# A nanobody against the helix and loop of ribosome-binding factor A

The most distinctive residue of this site was an asparagine, its polar amide displayed on a helix beside a greasy stretch of alanines and an isoleucine. It belonged to our target, ribosome-binding factor A from Candidatus Marinimicrobia.

Here was the target sequence: MGNSRKEKVSKAIQAAAAEFLARSMTEATPGFVTVSHVKMSEDLKIASIYFSIIGDEAKVKASLAILENHKSRFRFHIGQEVPMKYVPEMRFFIDDTMAYLDHMNRIIRKLN

And here was the starting nanobody: EVQLVESGGGLVQAGGSLRLSCVASGITKLLPQSAWYRQPPGNERDWVATIIDDPPFVADSVKGRFTVSRDNAKNTLYLQMNSLEPEDTATYYCWDVQRQIWGQGTLVTVSS

The two are predicted to dock like this:
Amino acid sequence: MGNSRKEKVSKAIQAAAAEFLARSMTEATPGFVTVSHVKMSEDLKIASIYFSIIGDEAKVKASLAILENHKSRFRFHIGQEVPMKYVPEMRFFIDDTMAYLDHMNRIIRKLN
Amino acid sequence: EVQLVESGGGLVQAGGSLRLSCVASGITKLLPQSAWYRQPPGNERDWVATIIDDPPFVADSVKGRFTVSRDNAKNTLYLQMNSLEPEDTATYYCWDVQRQIWGQGTLVTVSS
């Protein structure tokens, strides 16, 4: 099942990227950064990593620029942690404000 | 061993200007991501600006008043602070994002 393989790799990369953020980029970004999700290309050669960043516009822009500058470190960590034939090219994106609001709603519901 | 040393802090009247410097020792230049943070008395450290390439990213609270620059030949990061306000009173720190190294700080006091 081709979708199962893409989904397994996507989840593994998401976990590895989140681990790298938590362990190695403490205080590195002005905004609060989490990994929202990962999309893989069909040939598994490209990983699109979507970040959710909490902060005003200036903090978000600065945070993304810092993440972009650290892309090779993300790629290296992911290559060490996820068993893959080829380490994919990493592309970084911001998940939009609606995804952030949806996340906060889920947190509020769990508290209730 | 890499160390960051801030200088240029002092007492200045509101509306005045001050230029801070951050010199990196033990290396030939500050490397690709540098930032300024500040900690007002009794408060948390707050982001001021980040420089990777031009133009720098600057917090909204200081935009138009503070300018960040870097002289790679001198391993020096600068913060030009104009139109200073009492709210700018803080210990100012430089931060090497890649190496995760803080300087010791330089105190800026802005009197009314």
């Amino acid at each position: 099942m081709g979708n199962s393989r893409k989904e397994k790799v996507s989840k593994a990369i998401q976990a590895a990227a989140a681990e790298f953020l938590a362990r190695s980029m403490t205080e590195a970004t002005p905004g609060f950064v989490t990994v929202s999700h990962v999309k893989m290309s069909e040939d598994l050669k490209i990983a699109s990593i979507y970040f959710s960043i909490i902060g005003d516009e200036a903090k978000v822009k600065a945070s993304l620029a810092i993440l972009e500058n650290h892309k090779s470190r993300f790629r290296f960590h992911i290559g060490q942690e996820v068993p893959m034939k080829y380490v994919p090219e990493m592309r970084f994106f911001i998940d939009d404000t609606m995804a952030y609001l949806d996340h906060m709603n889920r947190i509020i519901r769990k508290l209730n | 061993e890499v160390q960051l040393v801030e200088s240029g802090g002092g007492l200045v009247q509101a509306g005045g200007s001050l230029r801070l410097s951050c010199v990196a020792s033990g290396i030939t230049k500050l490397l690709p991501q540098s930032a300024w943070y500040r900690q007002p008395p009794g408060n948390e450290r707050d982001w001021v600006a980040t420089i990777i390439d031009d133009p720098p990213f600057v917090a909204d609270s200081v935009k138009g008043r503070f300018t960040v620059s870097r002289d790679n030949a001198k391993n020096t990061l600068y913060l030009q602070m104009n139109s200073l306000e009492p709210e700018d009173t803080a210990t100012y720190y430089c931060w090497d994002v890649q190496r995760q190294i803080w300087g010791q700080g330089t105190l800026v006091t802005v009197s009314s």

Numbering ran sequentially along each chain, with no antibody scheme. All structures and binding changes came from computational prediction, and none was measured.

In the starting model, the nanobody's CDR2 lay along the helix, with Thr50 against the target's Ile66, Ile52 against Ala65 and Ile66, and Phe57 across Lys61, Ala62 and Ala65. From CDR1, Gln33 reached that asparagine, Asn69. The framework's Trp47 rested on the target's Pro30, Ala58, Lys59 and Ala62, while CDR3 faced the stretch from Ser24 into the loop at Glu27 and Ala28. This design was the first incumbent, meaning the best so far, from which a candidate was made and against which it was judged.

## Asn69 and the neighboring loop

The first candidate carried Q33S and I52L, and it was predicted to leave binding about the same. The binder's Gln33 had lain against the target's Ile66 and Asn69 and hydrogen-bonded to Asn69 and His70, whereas the short serine only grazed Asn69. Leucine at 52 kept the contacts with Ala65 and Ile66 and extended to Asn69. Perhaps the hydrogen bonds were worth little, or perhaps the leucine made up for them. The incumbent stayed.

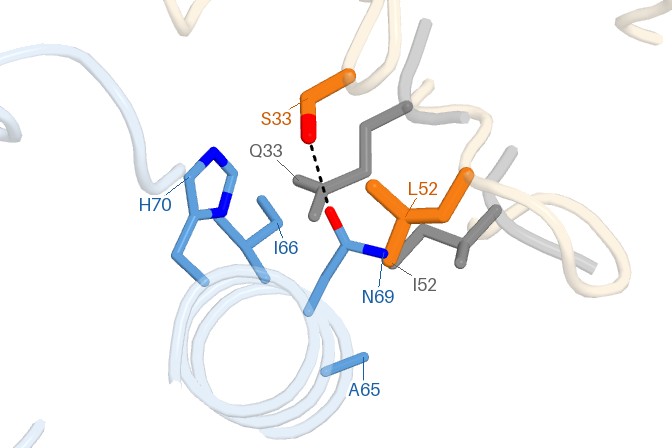
I52L and Q33S are shown with old side chains in gray, new ones in orange, and the target's Ala65, Ile66, Asn69 and His70 in blue. In every panel, a dashed line is a polar contact in that particular model; some don't hold up in repeat predictions, and the text doesn't count them.

Next came Q33N with W95K, again with no appreciable change in predicted binding. Asparagine, a carbon shorter than glutamine, merely brushed the target's Ile66, Asn69 and His70. In CDR3, Trp95 had leaned on the target's Glu27, and the lysine instead hydrogen-bonded to that residue's backbone. Neither mutation was kept, but the hydrogen bonds of Gln33 were beginning to look dispensable.

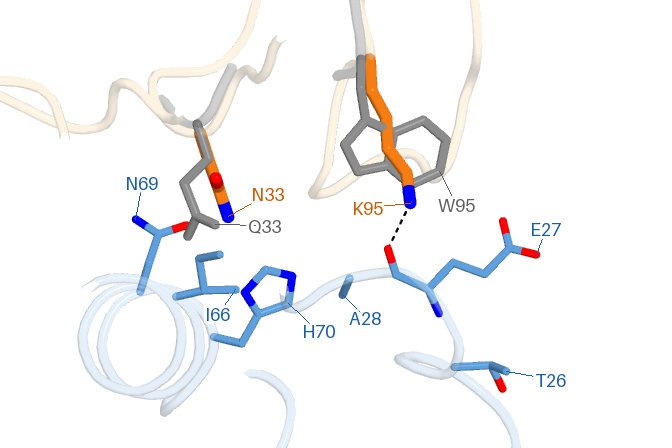
Q33N and W95K appear with the target's Thr26, Glu27, Ala28, Ile66, Asn69 and His70.

## The helix face beneath CDR2

The pair F57W and V58S was predicted to destabilize the complex severely. The binder's Phe57 had covered the target's Lys61, Ala62 and Ala65, while Val58 had only skimmed Ala58. The candidate could not be placed reliably on the target, so there were no new contacts to read. Alanines let a flat ring come close to a helix, and the larger indole may have fitted that space poorly, although the serine could also have contributed.

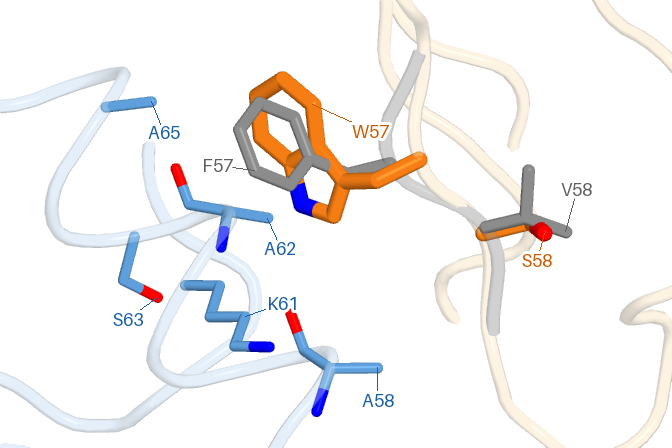
F57W and V58S are laid onto the earlier design's pose, beside the target's Ala58, Lys61, Ala62, Ser63 and Ala65.

With T50E and V97T, binding was predicted to weaken greatly. The binder's Thr50 had sat against the target's Ile66, and Val97 against Ala28. No dependable arrangement emerged for the new complex. Both mutations put more polar groups opposite nonpolar partners, and burying a glutamate's charge is especially costly, which offered a plausible reason without separating their effects.

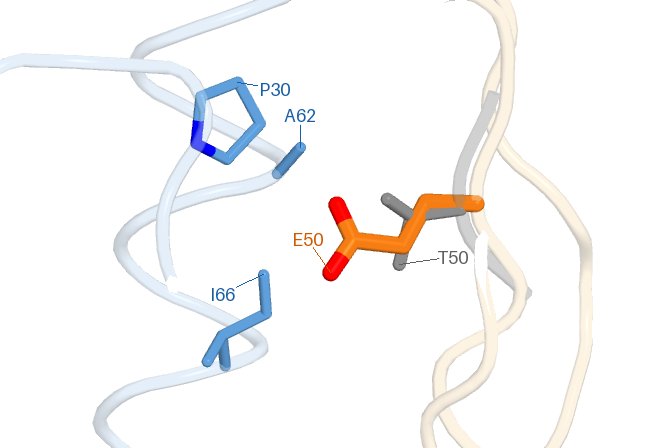
T50E is overlaid on the earlier design's pose, with the target's Pro30, Ala62 and Ile66.

A candidate combining Q33F, I52Y and F57M was predicted to destabilize the complex strongly. It put aromatic rings where the binder's Gln33 and Ile52 had shared the surface around the target's Ile66, and it swapped the ring over Ala62 and Ala65 for a flexible chain. Its position on the target was uncertain, so crowding in one place and looser packing in the other remained guesses.

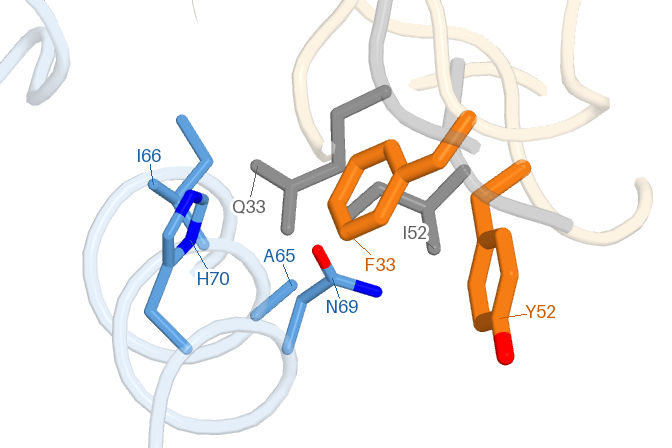
Q33F and I52Y are seen near the target's Ala65, Ile66, Asn69 and His70.

I52P together with F57M was predicted to weaken binding sharply. The binder's Ile52 and Phe57 had both met the target's Ala65, and with them replaced the model found no convincing binding geometry. Proline restricts the backbone and lacks an amide hydrogen, so it may have distorted CDR2. Methionine had also been in the previous candidate, but its own effect was never isolated.

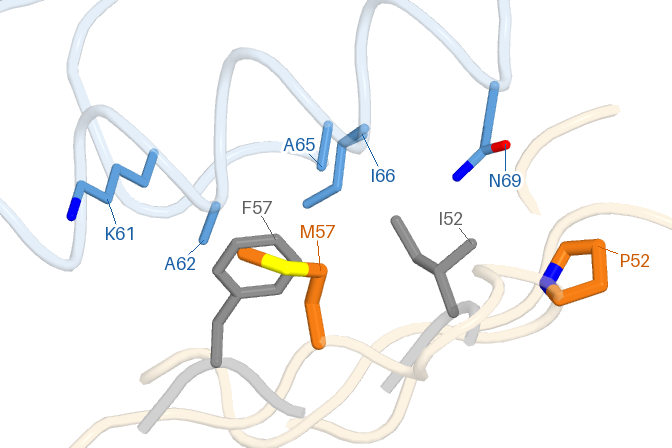
F57M and I52P are drawn with the target's Lys61, Ala62, Ala65, Ile66 and Asn69.

Then came F57I and Q98L, which were predicted to weaken binding. Isoleucine at 57 still met the target's Lys61 and Ala62 but no longer reached Ala65. In CDR3, Gln98 had lightly touched the target's His70 and Arg73, and leucine settled against Asn69 instead. The shorter reach at 57 was a reasonable suspect, though the shift at 98 could have mattered too.

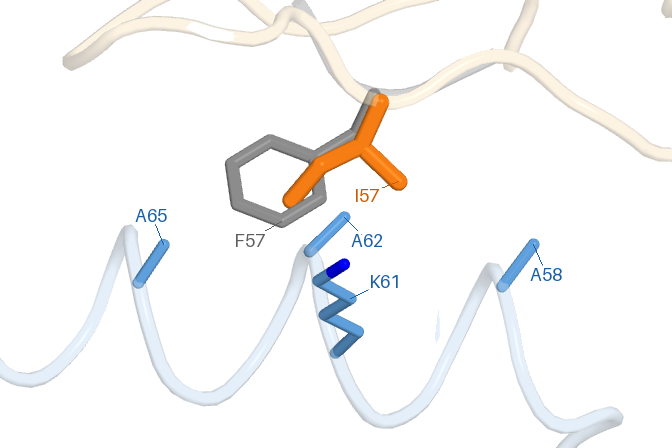
F57I is shown against the target's Ala58, Lys61, Ala62 and Ala65.

For Q33L, I52V and F57T, the prediction was a much less stable complex. Leucine at 33 preserved the packing against the target's Ile66 and Asn69, without the hydrogen bonds. Valine at 52 held Ala65 but let go of Ile66. Threonine at 57 met Ala58 and Ala62, giving up Lys61 and Ala65. Taken together, the mutations seemed to thin CDR2's nonpolar cover of the helix.

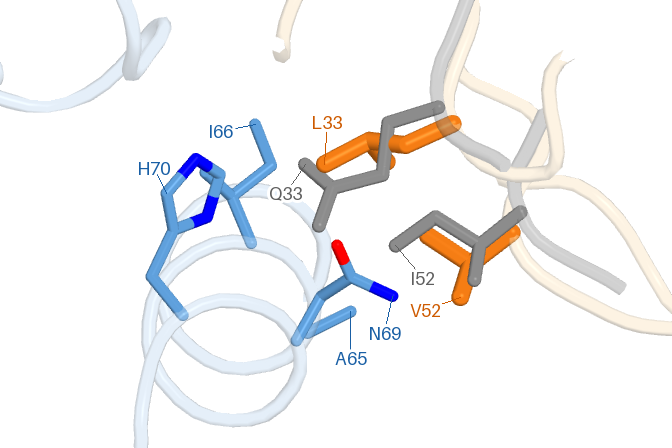
Q33L and I52V appear beside the target's Ala65, Ile66, Asn69 and His70.

Pairing Q33N with F57E was predicted to destabilize the complex greatly. No trustworthy structure showed what became of the contacts that the binder's Gln33 and Phe57 had made along the helix. Because Q33N had been tolerated in another pairing, suspicion fell on the glutamate. Even with the target's Lys61 nearby, a carboxylate was probably a poor substitute for a ring lying on alanines.

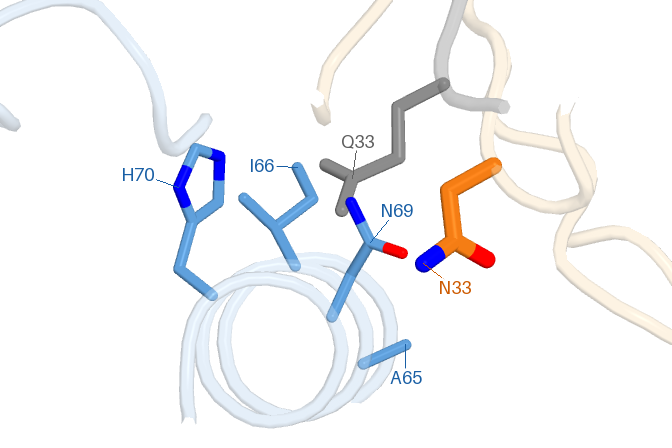
Q33N is pictured with the target's Ala65, Ile66, Asn69 and His70.

The combination of Q33V, D53G and F57I was predicted to bind about as well as the incumbent. Valine at 33 rested on the target's Asn69, and position 53 made no consistent contact as either aspartate or glycine. Isoleucine at 57 again kept Lys61 and Ala62 and lost Ala65. That loss therefore did not always bring a net penalty, possibly because the valine or glycine compensated. The starting design remained the incumbent.

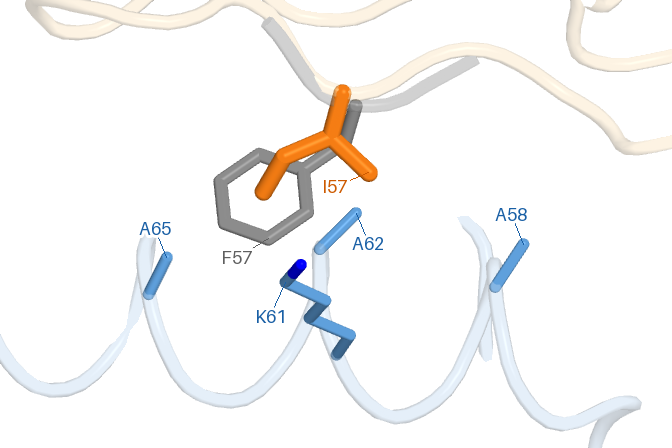
F57I is viewed alongside the target's Ala58, Lys61, Ala62 and Ala65.

## Around Asn69 and Ser24

The candidate with Q33V, P55E and Q100I was predicted to stabilize the complex. Valine at 33 lay against the target's Asn69, without glutamine's hydrogen bonds or its contact with Ile66. Neither proline nor glutamate at 55 engaged the target steadily. In CDR3, Gln100 had hydrogen-bonded to the backbone of the target's Ser24, which isoleucine scarcely reached. These contacts did not explain the gain. All three mutations were carried forward in the new incumbent.

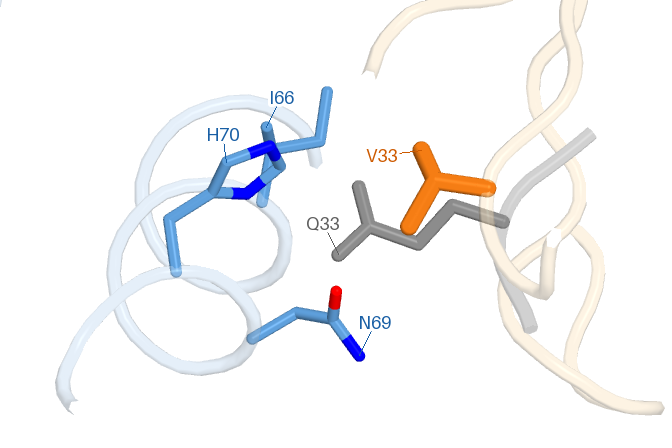
Q33V is shown with the target's Ile66, Asn69 and His70.

On that background, V33A and V58N left predicted binding essentially unchanged. Alanine at 33 made only glancing contact with the target's Asn69, where valine had fitted closely, and asparagine at 58 stayed at the fringe of Ala58, as valine had. Both binder positions appeared fairly forgiving, and neither mutation was retained.

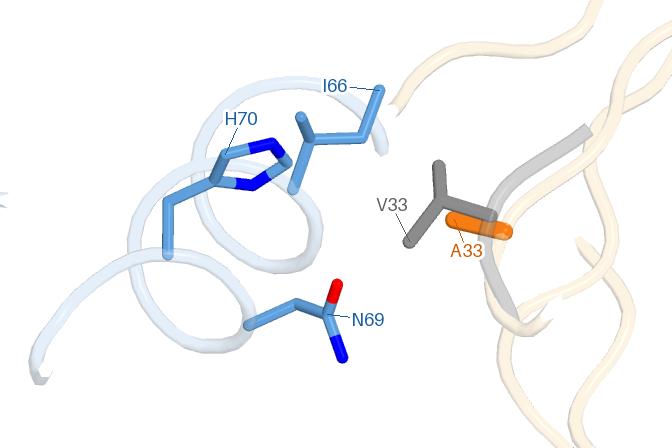
V33A is seen beside the target's Ile66, Asn69 and His70.

I52H with I100L was predicted to weaken binding drastically. In the incumbent, Ile52 had nestled against the target's Ala65, Ile66 and Asn69, while Ile100 had hardly met Ser24. The candidate had no reliable placement. Since the exchange at 100 was conservative and peripheral, the likelier cause was a polar imidazole ring on a largely nonpolar patch.

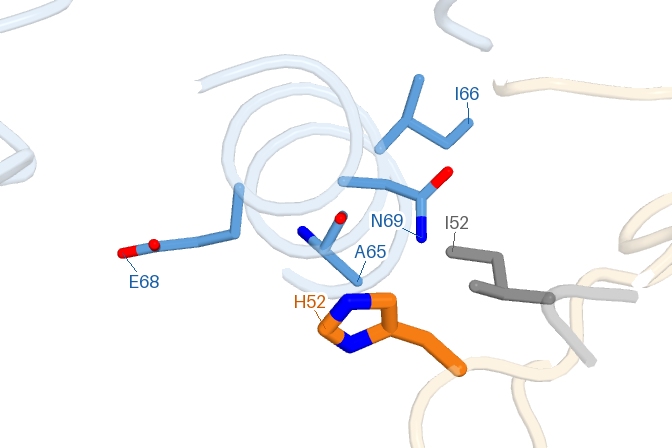
I52H is drawn with the target's Ala65, Ile66, Glu68 and Asn69.

At the same positions, I52V and I100R were predicted to strengthen binding. Valine at 52 kept the target's Ala65 and Asn69 while releasing Ile66. Arginine at 100 brushed Arg23, Ser24 and Thr26, where isoleucine had brushed only Ser24. A long, charged side chain may have suited that polar edge, but neither mutation could be credited alone. The result also suggested that I52V had not been the main trouble when it accompanied Q33L and F57T. This candidate became the incumbent.

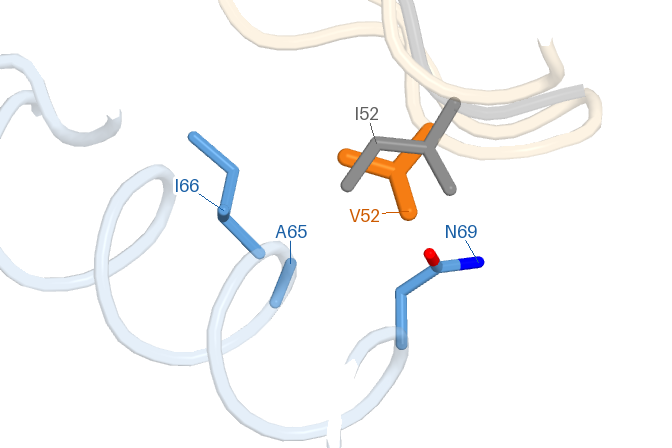
I52V appears against the target's Ala65, Ile66 and Asn69.

## CDR2 and CDR3 along the helix

With F57I and V97I, the complex was predicted to become less stable. Isoleucine at 57 once more held the target's Lys61 and Ala62 but missed Ala65. Isoleucine at 97 kept Ala28 and added Ile66, while the neighboring Gln98 lost its packing against the target's His70. The added contact apparently did not repay the losses, and the incumbent stood.

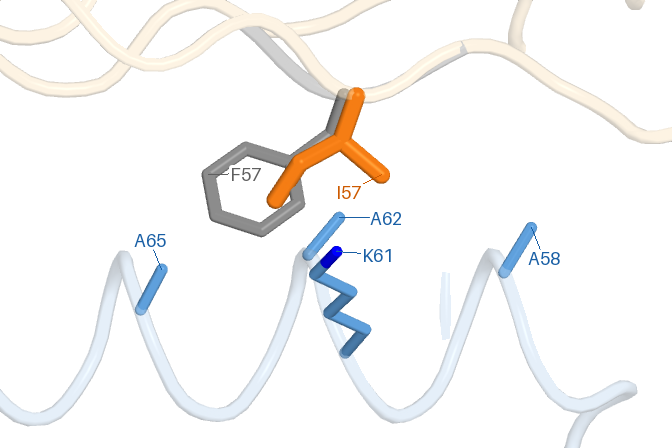
F57I is displayed with the target's Ala58, Lys61, Ala62 and Ala65.

D53N and V58Y were predicted to make little difference to binding. In this incumbent, Asp53 formed a hydrogen bond to the target's Asn69, which faded to a light touch with asparagine. Tyrosine at 58, for all its size, only skimmed the target's Ala58, just as valine had. Another hydrogen bond to Asn69 thus seemed expendable, and the mutations were not kept.

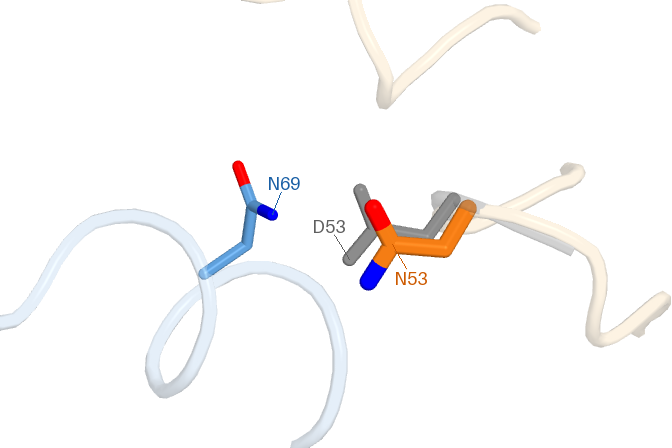
D53N is shown next to the target's Asn69.

## The whole interface

The best design overall carried Q33V, I52V, P55E and Q100R relative to the start, and it was predicted to bind far more strongly, with a confidently modelled interface.

Its sequence was: EVQLVESGGGLVQAGGSLRLSCVASGITKLLPVSAWYRQPPGNERDWVATIVDDEPFVADSVKGRFTVSRDNAKNTLYLQMNSLEPEDTATYYCWDVQRRIWGQGTLVTVSS

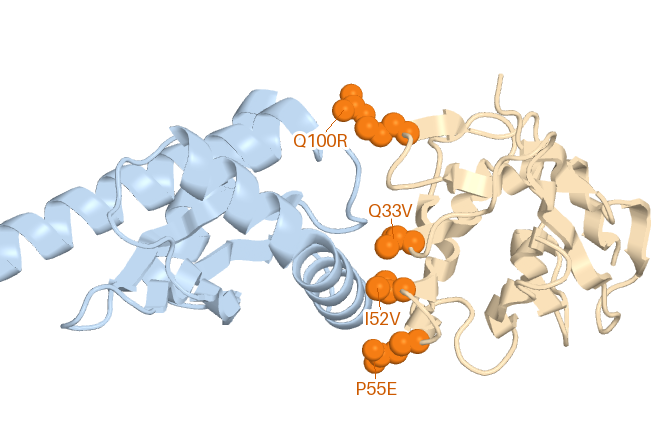
The whole final complex is shown with the target in pale blue, the binder in pale orange, and side chains that differ from the start as orange spheres.

So what did this target want from a binder? The predictions favored well-fitted nonpolar side chains along its helix. At binder position 57, that meant phenylalanine, spanning the target's Lys61, Ala62 and Ala65. Candidates with isoleucine there at best broke even, and those with tryptophan, methionine, threonine or glutamate fared far worse. At 52, the predictions favored an aliphatic residue, with valine in the best design and isoleucine or leucine tolerated, while tyrosine, histidine and proline appeared only in heavy losses. Because mutations always came in groups, these preferences were inferences.

The binder's Trp47, Thr50, Val97 and Gln98 supplied further packing. Trp47 was never varied, and every candidate that altered one of the others lost ground. Position 33 did well as valine against the target's Ile66 and Asn69, and the best design had charged residues at the peripheral positions 55 and 100. Above all, the predictions favored keeping the ring at 57, keeping 52 compact and greasy, and keeping charge off the alanine and isoleucine face of the helix, with much less concern for hydrogen bonds to its conspicuous asparagine.